# Substitutions in a nanobody against a bacterial sulfurtransferase

The starting design was a nanobody (VHH) set against helices and loops of a bacterial sulfurtransferase. All structures and binding outcomes here are predictions from a modeled interface, not measurements.

Target: MAILDGGLGKWIAEQRPVESGWPAPPAGHFTARRGGMAVADKQQMLDNLSSRAAQVVDARSISRFTGDDPEPRPGMASGHIPGAVCLPYASLFAHDGTWHDREELRRRFIAAGVDLDRPVITTCGSGVTAADLLFALHLLGKQDVTLYDGSWSEWGADPATPKATGHA

Starting design: QVQLQESGGGLVQAGGSLRLSCAVSGIDSSRNPIYWYRQAPGKQRELVAIIYPGGETFYADSAKGRFTISRDNTKNTVYLQMDNLKPEDTAVYYCNANVREVEYWGQGTQVTVSS

Predicted starting complex, target first:
């Protein structure tokens, strides 16, 4: 992995969206690789509910995963994709914002219920922090990782998709 | 309030270079991952590059070897240096940060690569 140096900048005037998703992800089908990443679409995620070919790992906070907290965007169901496990993306990083080392990352995935020898699909609210889970798994040498880019913004907004609440 | 402001886009001939800037306010870019995405007309967005607080970088295959993400700590600004540009790099480029699961996107900057 290449490591490049960076620096601190300064601030400009604030303009903040209240909720996620500008630009909103299109309701969409990304059934192949995009930019070198394997990406799943909603239909593939629906198919996975039955086949259980891949483990779904959700990067959202525990309270959003369980449904104890509402989604930040209005009109979203609470909860998670049935059968998913939760590993909040913040847990990938030490207090100073750097990655945990490989052994600690492995331990955290395993503690969340991930079998590192099976395929994984990562998801989150909008697909962005799911990339952090994917990169963490790549740091561990895992190649069979797919990103569900639509994430909860697509799944949770669709009344026809199944949802689960609670810890499991 | 977290805000991200992209700049540095424009029209460039194939083989040329551009340097995009993402000015970050409301968070410390040296303590949060910062992402570059792009979206071409009629296509889905795609990840281009990530810089993490420890200096680790990730590049999409389409960007590897041509693009370099970096951070200037004194300006709280993240850069995307794009070299050897190709017409297929034509897109609106967005930077992104996540803070407690709220996504912040800039307004985007247009990059157009003419052949």
């Amino acid at each position: 992995m290449a490591i490049l140096d960076g620096g601190l900048g300064k601030w400009i005037a604030e303009q903040r969206p209240v909720e996620s998703g500008w630009p909103a992800p299109p309701a969409g089908h990304f059934t192949a690789r995009r930019g070198g990443m394997a990406v799943a679409d909603k239909q593939q995620m629906l198919d996975n509910l039955s086949s259980r070919a891949a483990q779904v790992v959700d990067a959202r906070s525990i309270s959003r995963f369980t449904g104890d907290d509402p989604e930040p965007r209005p009109g979203m169901a609470s909860g998670h994709i049935p059968g998913a496990v939760c590993l909040p993306y913040a847990s990938l990083f030490a207090h100073d914002g750097t990655w945990h080392d490989r052994e600690e990352l492995r331990r955290r995935f395993i503690a969340a219920g991930v079998d590192l020898d099976r395929p994984v699909i990562t998801t989150c609210g909008s697909g962005v922090t799911a990339a952090d889970l994917l990169f963490a798994l790549h740091l561990l040498g895992k190649q069979d990782v797919t990103l569900y880019d639509g994430s909860w913004s697509e799944w949770g907004a669709d009344p026809a998709t199944p949802k689960a609440t609670g810890h499991a | 309030q977290v805000q991200l402001q992209e700049s540095g886009g424009g029209l460039v001939q194939a083989g040329g270079s551009l340097r995009l800037s993402c000015a970050v306010s409301g968070i410390d870019s040296s303590r949060n991952p910062i992402y570059w995405y792009r979206q071409a007309p009629g296509k889905q967005r795609e990840l281009v590059a990530i810089i993490y607080p420890g200096g680790e970088t990730f590049y999409a295959d389409s960007a590897k070897g041509r693009f370099t993400i970096s951070r200037d700590n004194t300006k709280n600004t993240v850069y995307l240096q794009m070299d050897n540009l190709k017409p297929e790099d034509t897109a609106v480029y967005y930077c992104n940060a996540n803070v407690r699961e709220v996504e912040y996107w800039g307004q985007g900057t247009q990059v157009t690569v003419s052949s």

Numbering is sequential along each chain, not an antibody scheme. Binder Y35, Y37, N96, E103 and W105 gathered around target V128, while binder Y35 and Y52 hydrogen-bonded to target D132. CDR2 covered the target's M37, F93, W99 and F135. In CDR3, E101 reached target S61 and R64, and framework residues 44 to 46 lay along the target loop around R34.

## F58W and N98I

Binder F58, in CDR2, rested on target M37 and F135, and N98, in CDR3, touched target T129. With tryptophan and isoleucine in their places, predicted affinity was higher, and this became the best design so far.

W58 kept the same partners, while I98 added target Y89 and V128. The binder shifted, losing contacts from its R45, L47 and E103 to target R34, M37 and V128, respectively. Extra nonpolar surface probably suited these hydrophobic patches, though neither substitution can be credited alone.

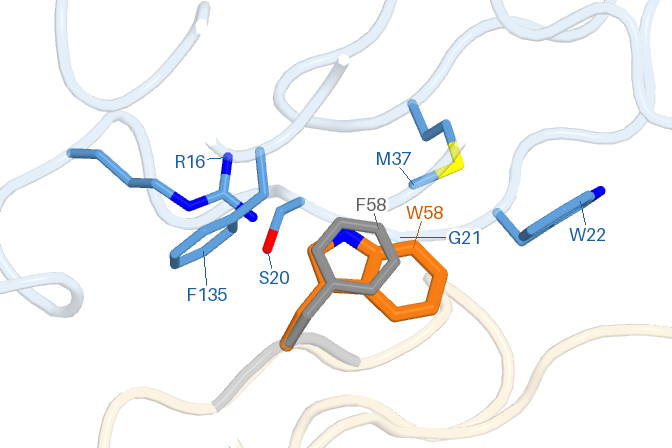
F58W near target R16, S20, G21, W22, M37 and F135, with the old side chain gray, the new one orange and target residues blue. These views use one predicted model apiece and draw its polar contacts as dashes; only those that persist from model to model count as bonds in the text.

## Y52A and P53D

Both substitutions fell in CDR2, where Y52 lay against target F93, W99, D132 and F135, and P53 touched target G97. The variant ranked far worse and could not be placed reliably. Alanine removed both the ring and the hydroxyl that bonded to target D132, a plausible cause, although the new aspartate may have contributed.

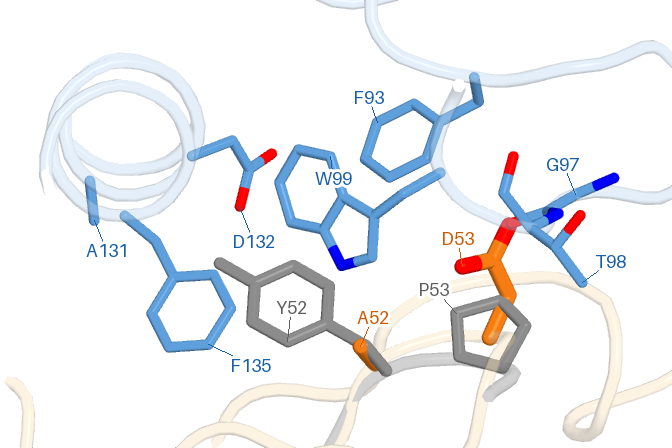
Y52A and P53D with target F93, G97, W99, D132 and F135.

## W58D and Y59H

Binder W58 covered target M37 and F135, whereas its CDR2 neighbor Y59 had no steady partner. The predicted effect was strongly negative, and no dependable binding arrangement emerged. A carboxylate probably fitted poorly against methionine and phenylalanine, but the histidine's share could not be separated.

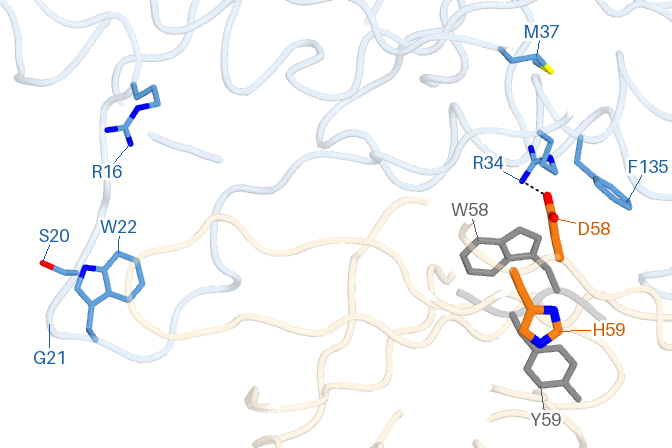
W58D and Y59H near target W22, R34, M37 and F135.

## Y35F

In CDR1, Y35 touched target V128 and hydrogen-bonded to target D132. Phenylalanine removed only its hydroxyl. Predicted affinity was far lower, and the binder's position became uncertain. This suggested that the hydrogen bond mattered greatly, perhaps because an aspartate covered by an interface needs donors to replace the water it loses.

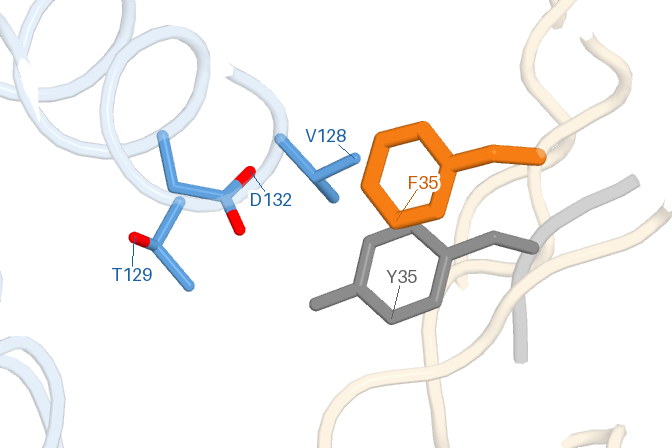
Y35F beside target V128, T129 and D132.

## P53A and N96F

Binder P53 sat against target G97, and N96, in CDR3, grazed target V128. The variant ranked about the same and was not carried forward.

A53 touched target G97 and T98, and F96 settled onto target V128, but the binder shifted and its I98 and W105 lost that valine. The new packing may simply have replaced the old.

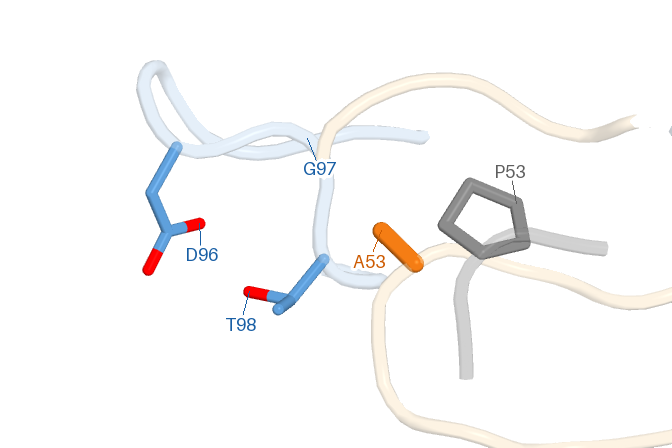
P53A beside target D96, G97 and T98.

## G54V

Valine added a branched side chain at G54, a CDR2 position without a consistent target contact. The predicted effect was strongly negative, leaving no trustworthy model of the complex. The contacts did not explain this; the loop may need glycine's small size or its unusual backbone angles.

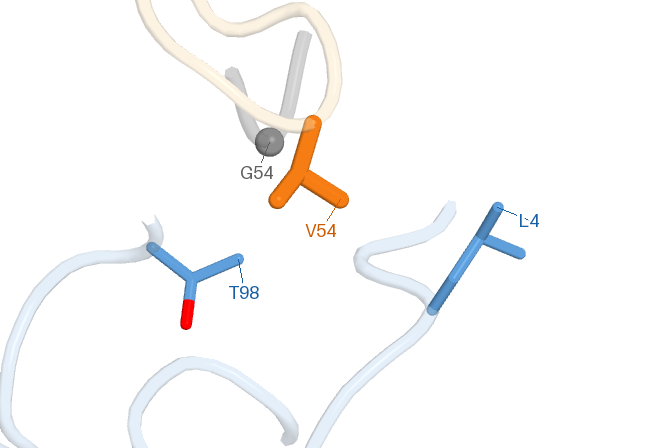
G54V with target L4 and T98.

## R31Q and Y52R

In the best design so far, R31 of CDR1 hydrogen-bonded to the backbone of target H95 and touched target D96. Binder Y52 occupied the aromatic patch beside target D132. With glutamine and arginine substituted, the variant ranked far worse and had no reliable placement.

Arginine can pair with aspartate, but probably made a poor stand-in for the ring. Losing the binder's R31 contacts may also have mattered.

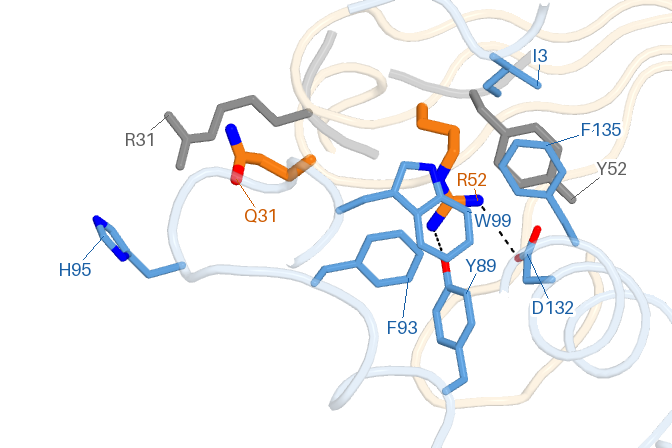
Y52R and R31Q with target F93, H95, W99, D132 and F135.

## E101G

Binder E101 hydrogen-bonded to the side chain and backbone of target S61 and formed a salt bridge with target R64. With glycine there, predicted affinity was far lower, and the complex could not be modeled with confidence. The carboxylate probably anchored CDR3 at this polar site, and glycine may also have loosened the loop.

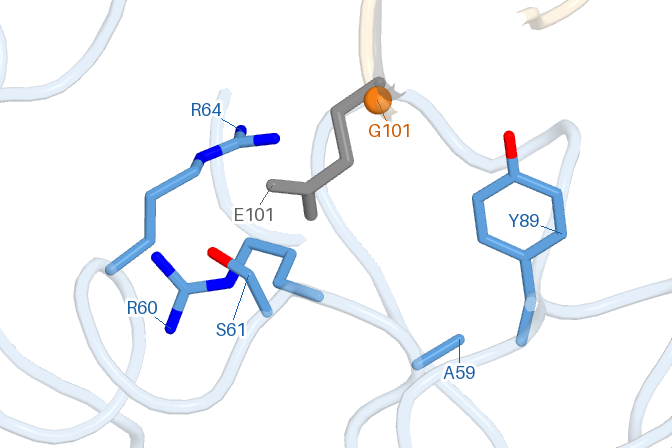
E101G near target R60, S61, R64 and Y89.

## Y59R

Arginine introduced a positive charge at binder Y59, which made no steady target contact. Predicted affinity was essentially unchanged, and tyrosine was kept. The binder shifted, but R59 found no lasting partner either, consistent with a side chain outside the interface.

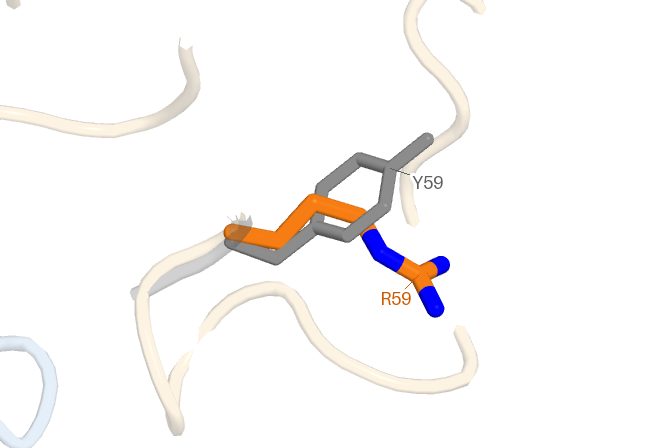
Y59R, with no target residue close enough to be drawn.

## Y59P

The same unengaged binder tyrosine was next replaced by proline. This variant ranked better and became the best design so far, carrying P59 alongside W58 and I98.

The binder shifted, yet P59 had no steady partner, so direct contacts did not explain the gain. Proline restricts the backbone and might have favorably positioned neighboring W58.

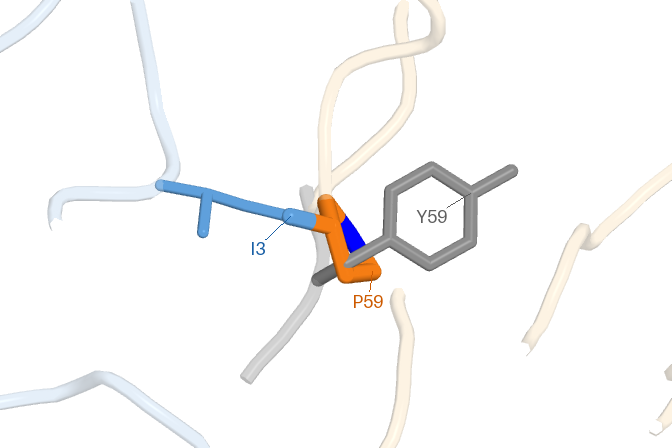
Y59P with target I3.

## G54F

Binder G54, which now brushed target T98, was changed to phenylalanine. Predicted affinity was far lower.

F54 did lie against target T98, but the binder moved and its E56 lost target W99. Together with the valine result, this suggested that the loop had little tolerance for bulk here, even when the side chain found a partner.

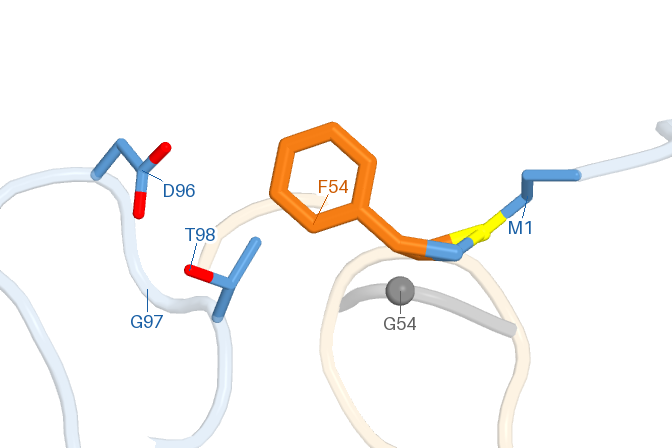
G54F near target M1, D96, G97 and T98.

## Y52M and E56I

Binder Y52 and E56 both leaned on target W99 and F135, with the tyrosine also reaching target F93 and D132. Making both nonpolar had a strongly negative predicted effect, and no convincing arrangement was found. Hydrophobicity alone seemed insufficient, as methionine cannot donate a hydrogen bond to target D132, though the isoleucine could share responsibility.

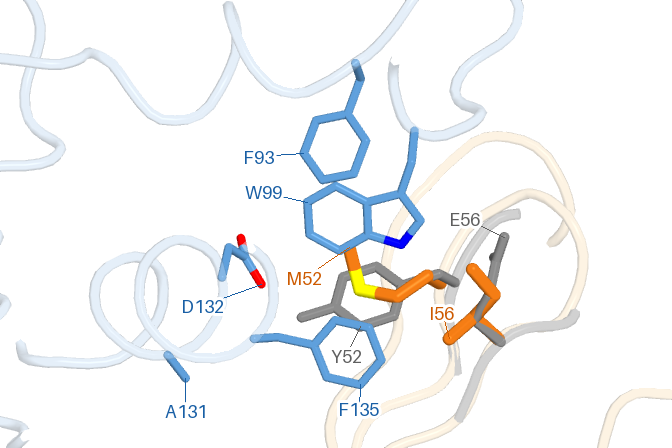
Y52M and E56I with target F93, W99, D132 and F135.

## Y52V and V99F

This variant exchanged the binder's Y52, at the aromatic patch, for valine, and put a ring at CDR3 residue V99, which skimmed target Y89. It ranked far worse, with its position on the target unresolved. Valine probably lacked the tyrosine's reach as well as its hydroxyl; the phenylalanine's own effect remained unknown.

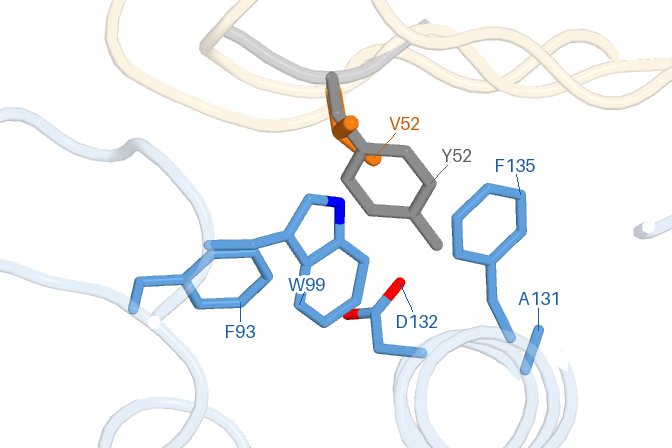
Y52V among target F93, W99, A131, D132 and F135.

## I98V and R100D

In CDR3, I98 contacted target Y89, V128 and T129, while R100 only brushed target Y89. With valine and aspartate, predicted affinity was higher, and both entered the best design so far.

The binder shifted. V98 kept target V128 and T129 but gave up target Y89, which D100 still only grazed. These contacts did not explain the gain. The charge reversal may have suited a loop near target R60 and R64, or the smaller valine may have seated more easily.

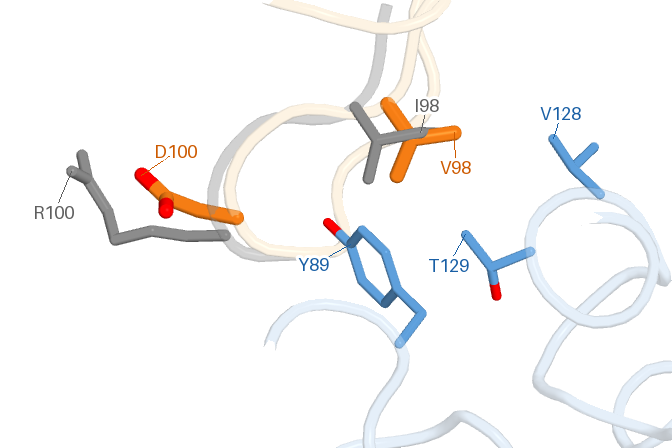
I98V and R100D with target Y89, V128 and T129.

## N96I

Binder N96, in marginal contact with target V128, was replaced by isoleucine. The predicted effect was neutral, and asparagine stayed.

I96 made similarly faint contact, while the binder shifted and its V98 lost target V128. As in the phenylalanine variant, a more hydrophobic residue here appeared to offer no net benefit.

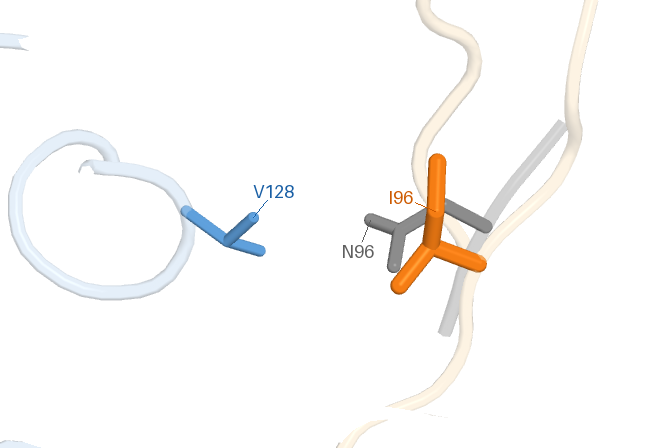
N96I beside target V128.

## Y52Q and G54F

Binder Y52 bridged the target's aromatic patch and D132, and binder G54 lightly touched target T98. With glutamine and phenylalanine, the variant ranked far worse and gave no credible placement. G54F had already been strongly unfavorable alone, so this result said little about whether glutamine could replace the tyrosine.

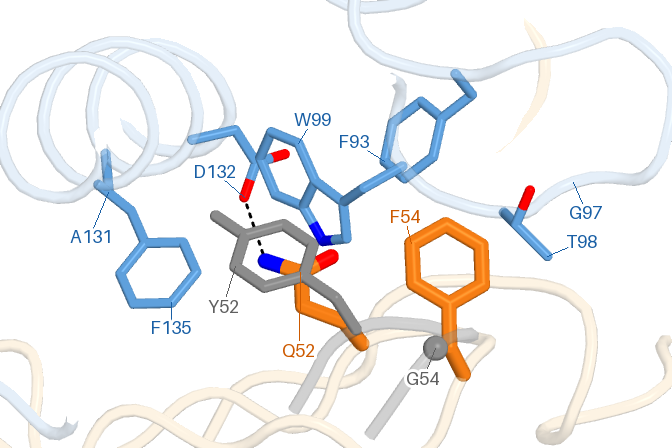
Y52Q and G54F near target F93, T98, W99, D132 and F135.

## E103I

Binder E103, in CDR3, hydrogen-bonded to target S126. With isoleucine there, predicted affinity was lower.

I103 touched target D5 and V128 and formed a backbone-to-backbone hydrogen bond with target I3. However, the bond to target S126 disappeared, and as the binder moved, its Q44 lost a hydrogen bond to target R34, its V98 left target V128, and its E101 lost packing against target R64. The new contacts apparently did not repay those losses.

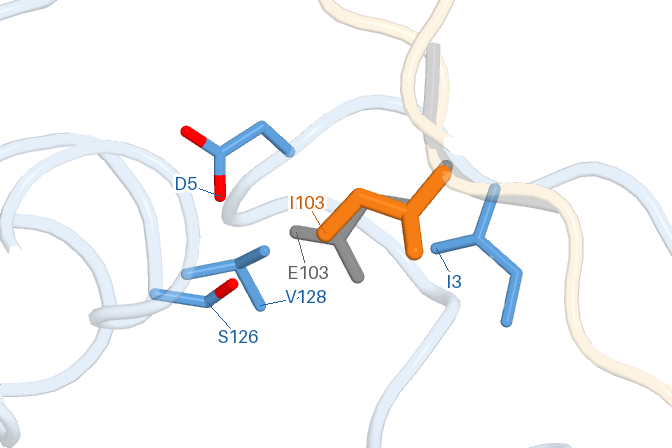
E103I with target I3, D5, S126 and V128.

## Y52H

Histidine put a smaller, polar ring in place of binder Y52, which touched target F93, W99 and F135 and bonded to target D132. The variant ranked far worse.

H52 kept the hydrogen bond and the contacts with target W99 and F135, but no longer packed against target F93 or D132. In the shifted complex, binder W58 gained target L134, and binder E101 lost a backbone hydrogen bond to target Y89. The bond to the aspartate thus seemed insufficient without tyrosine's fuller packing.

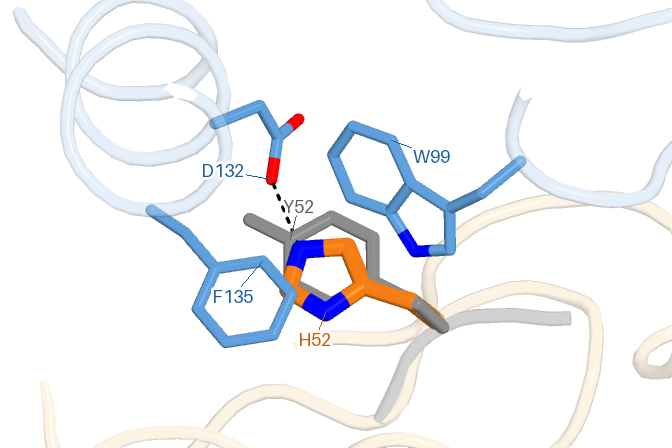
Y52H beside target W99, D132 and F135.

## The final design

The best design overall came from the I98V and R100D variant. It differed from the start by F58W, Y59P, N98V and R100D, ranked far better than the start, and had a confidently predicted interface. Binder W58 now touched target W22 as well as M37 and F135, and binder R45 formed a salt bridge with target D149.

Final design: QVQLQESGGGLVQAGGSLRLSCAVSGIDSSRNPIYWYRQAPGKQRELVAIIYPGGETWPADSAKGRFTISRDNTKNTVYLQMDNLKPEDTAVYYCNAVVDEVEYWGQGTQVTVSS

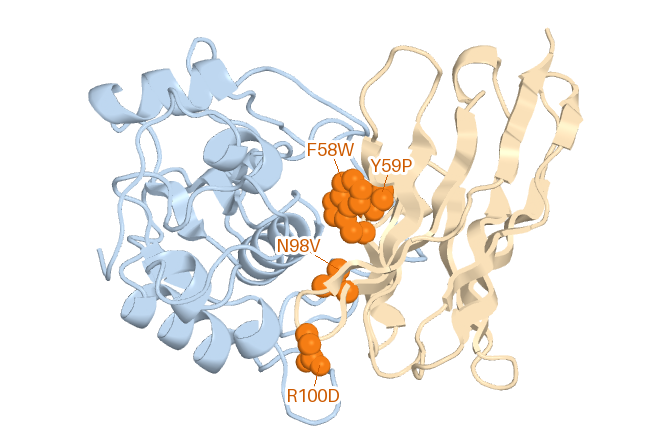
The final complex, with the target pale blue, the binder pale orange and side chains that differ from the start as orange spheres.

## What this target wants from a binder

The predictions favor tyrosines at binder positions 35 and 52, both donating hydrogen bonds to target D132, with Y52 also filling the patch formed by target F93, W99 and F135. They favor glutamate at binder 101 for target S61 and R64 and, less strongly, at 103 for target S126.

Around these anchors, the better-ranked binders had tryptophan at 58, a branched nonpolar residue at 98 and, in the best, aspartate at 100, although each arrived with another substitution. Proline at 59 helped without steady target contact.

The predictions argue against removing the hydroxyl at binder 35, replacing Y52, stripping either anchoring glutamate, or putting bulk in place of G54. Added hydrophobicity at 96 brought no evident gain. Overall, they favor preserving the polar anchors and aromatic fit over adding contacts that displace existing ones.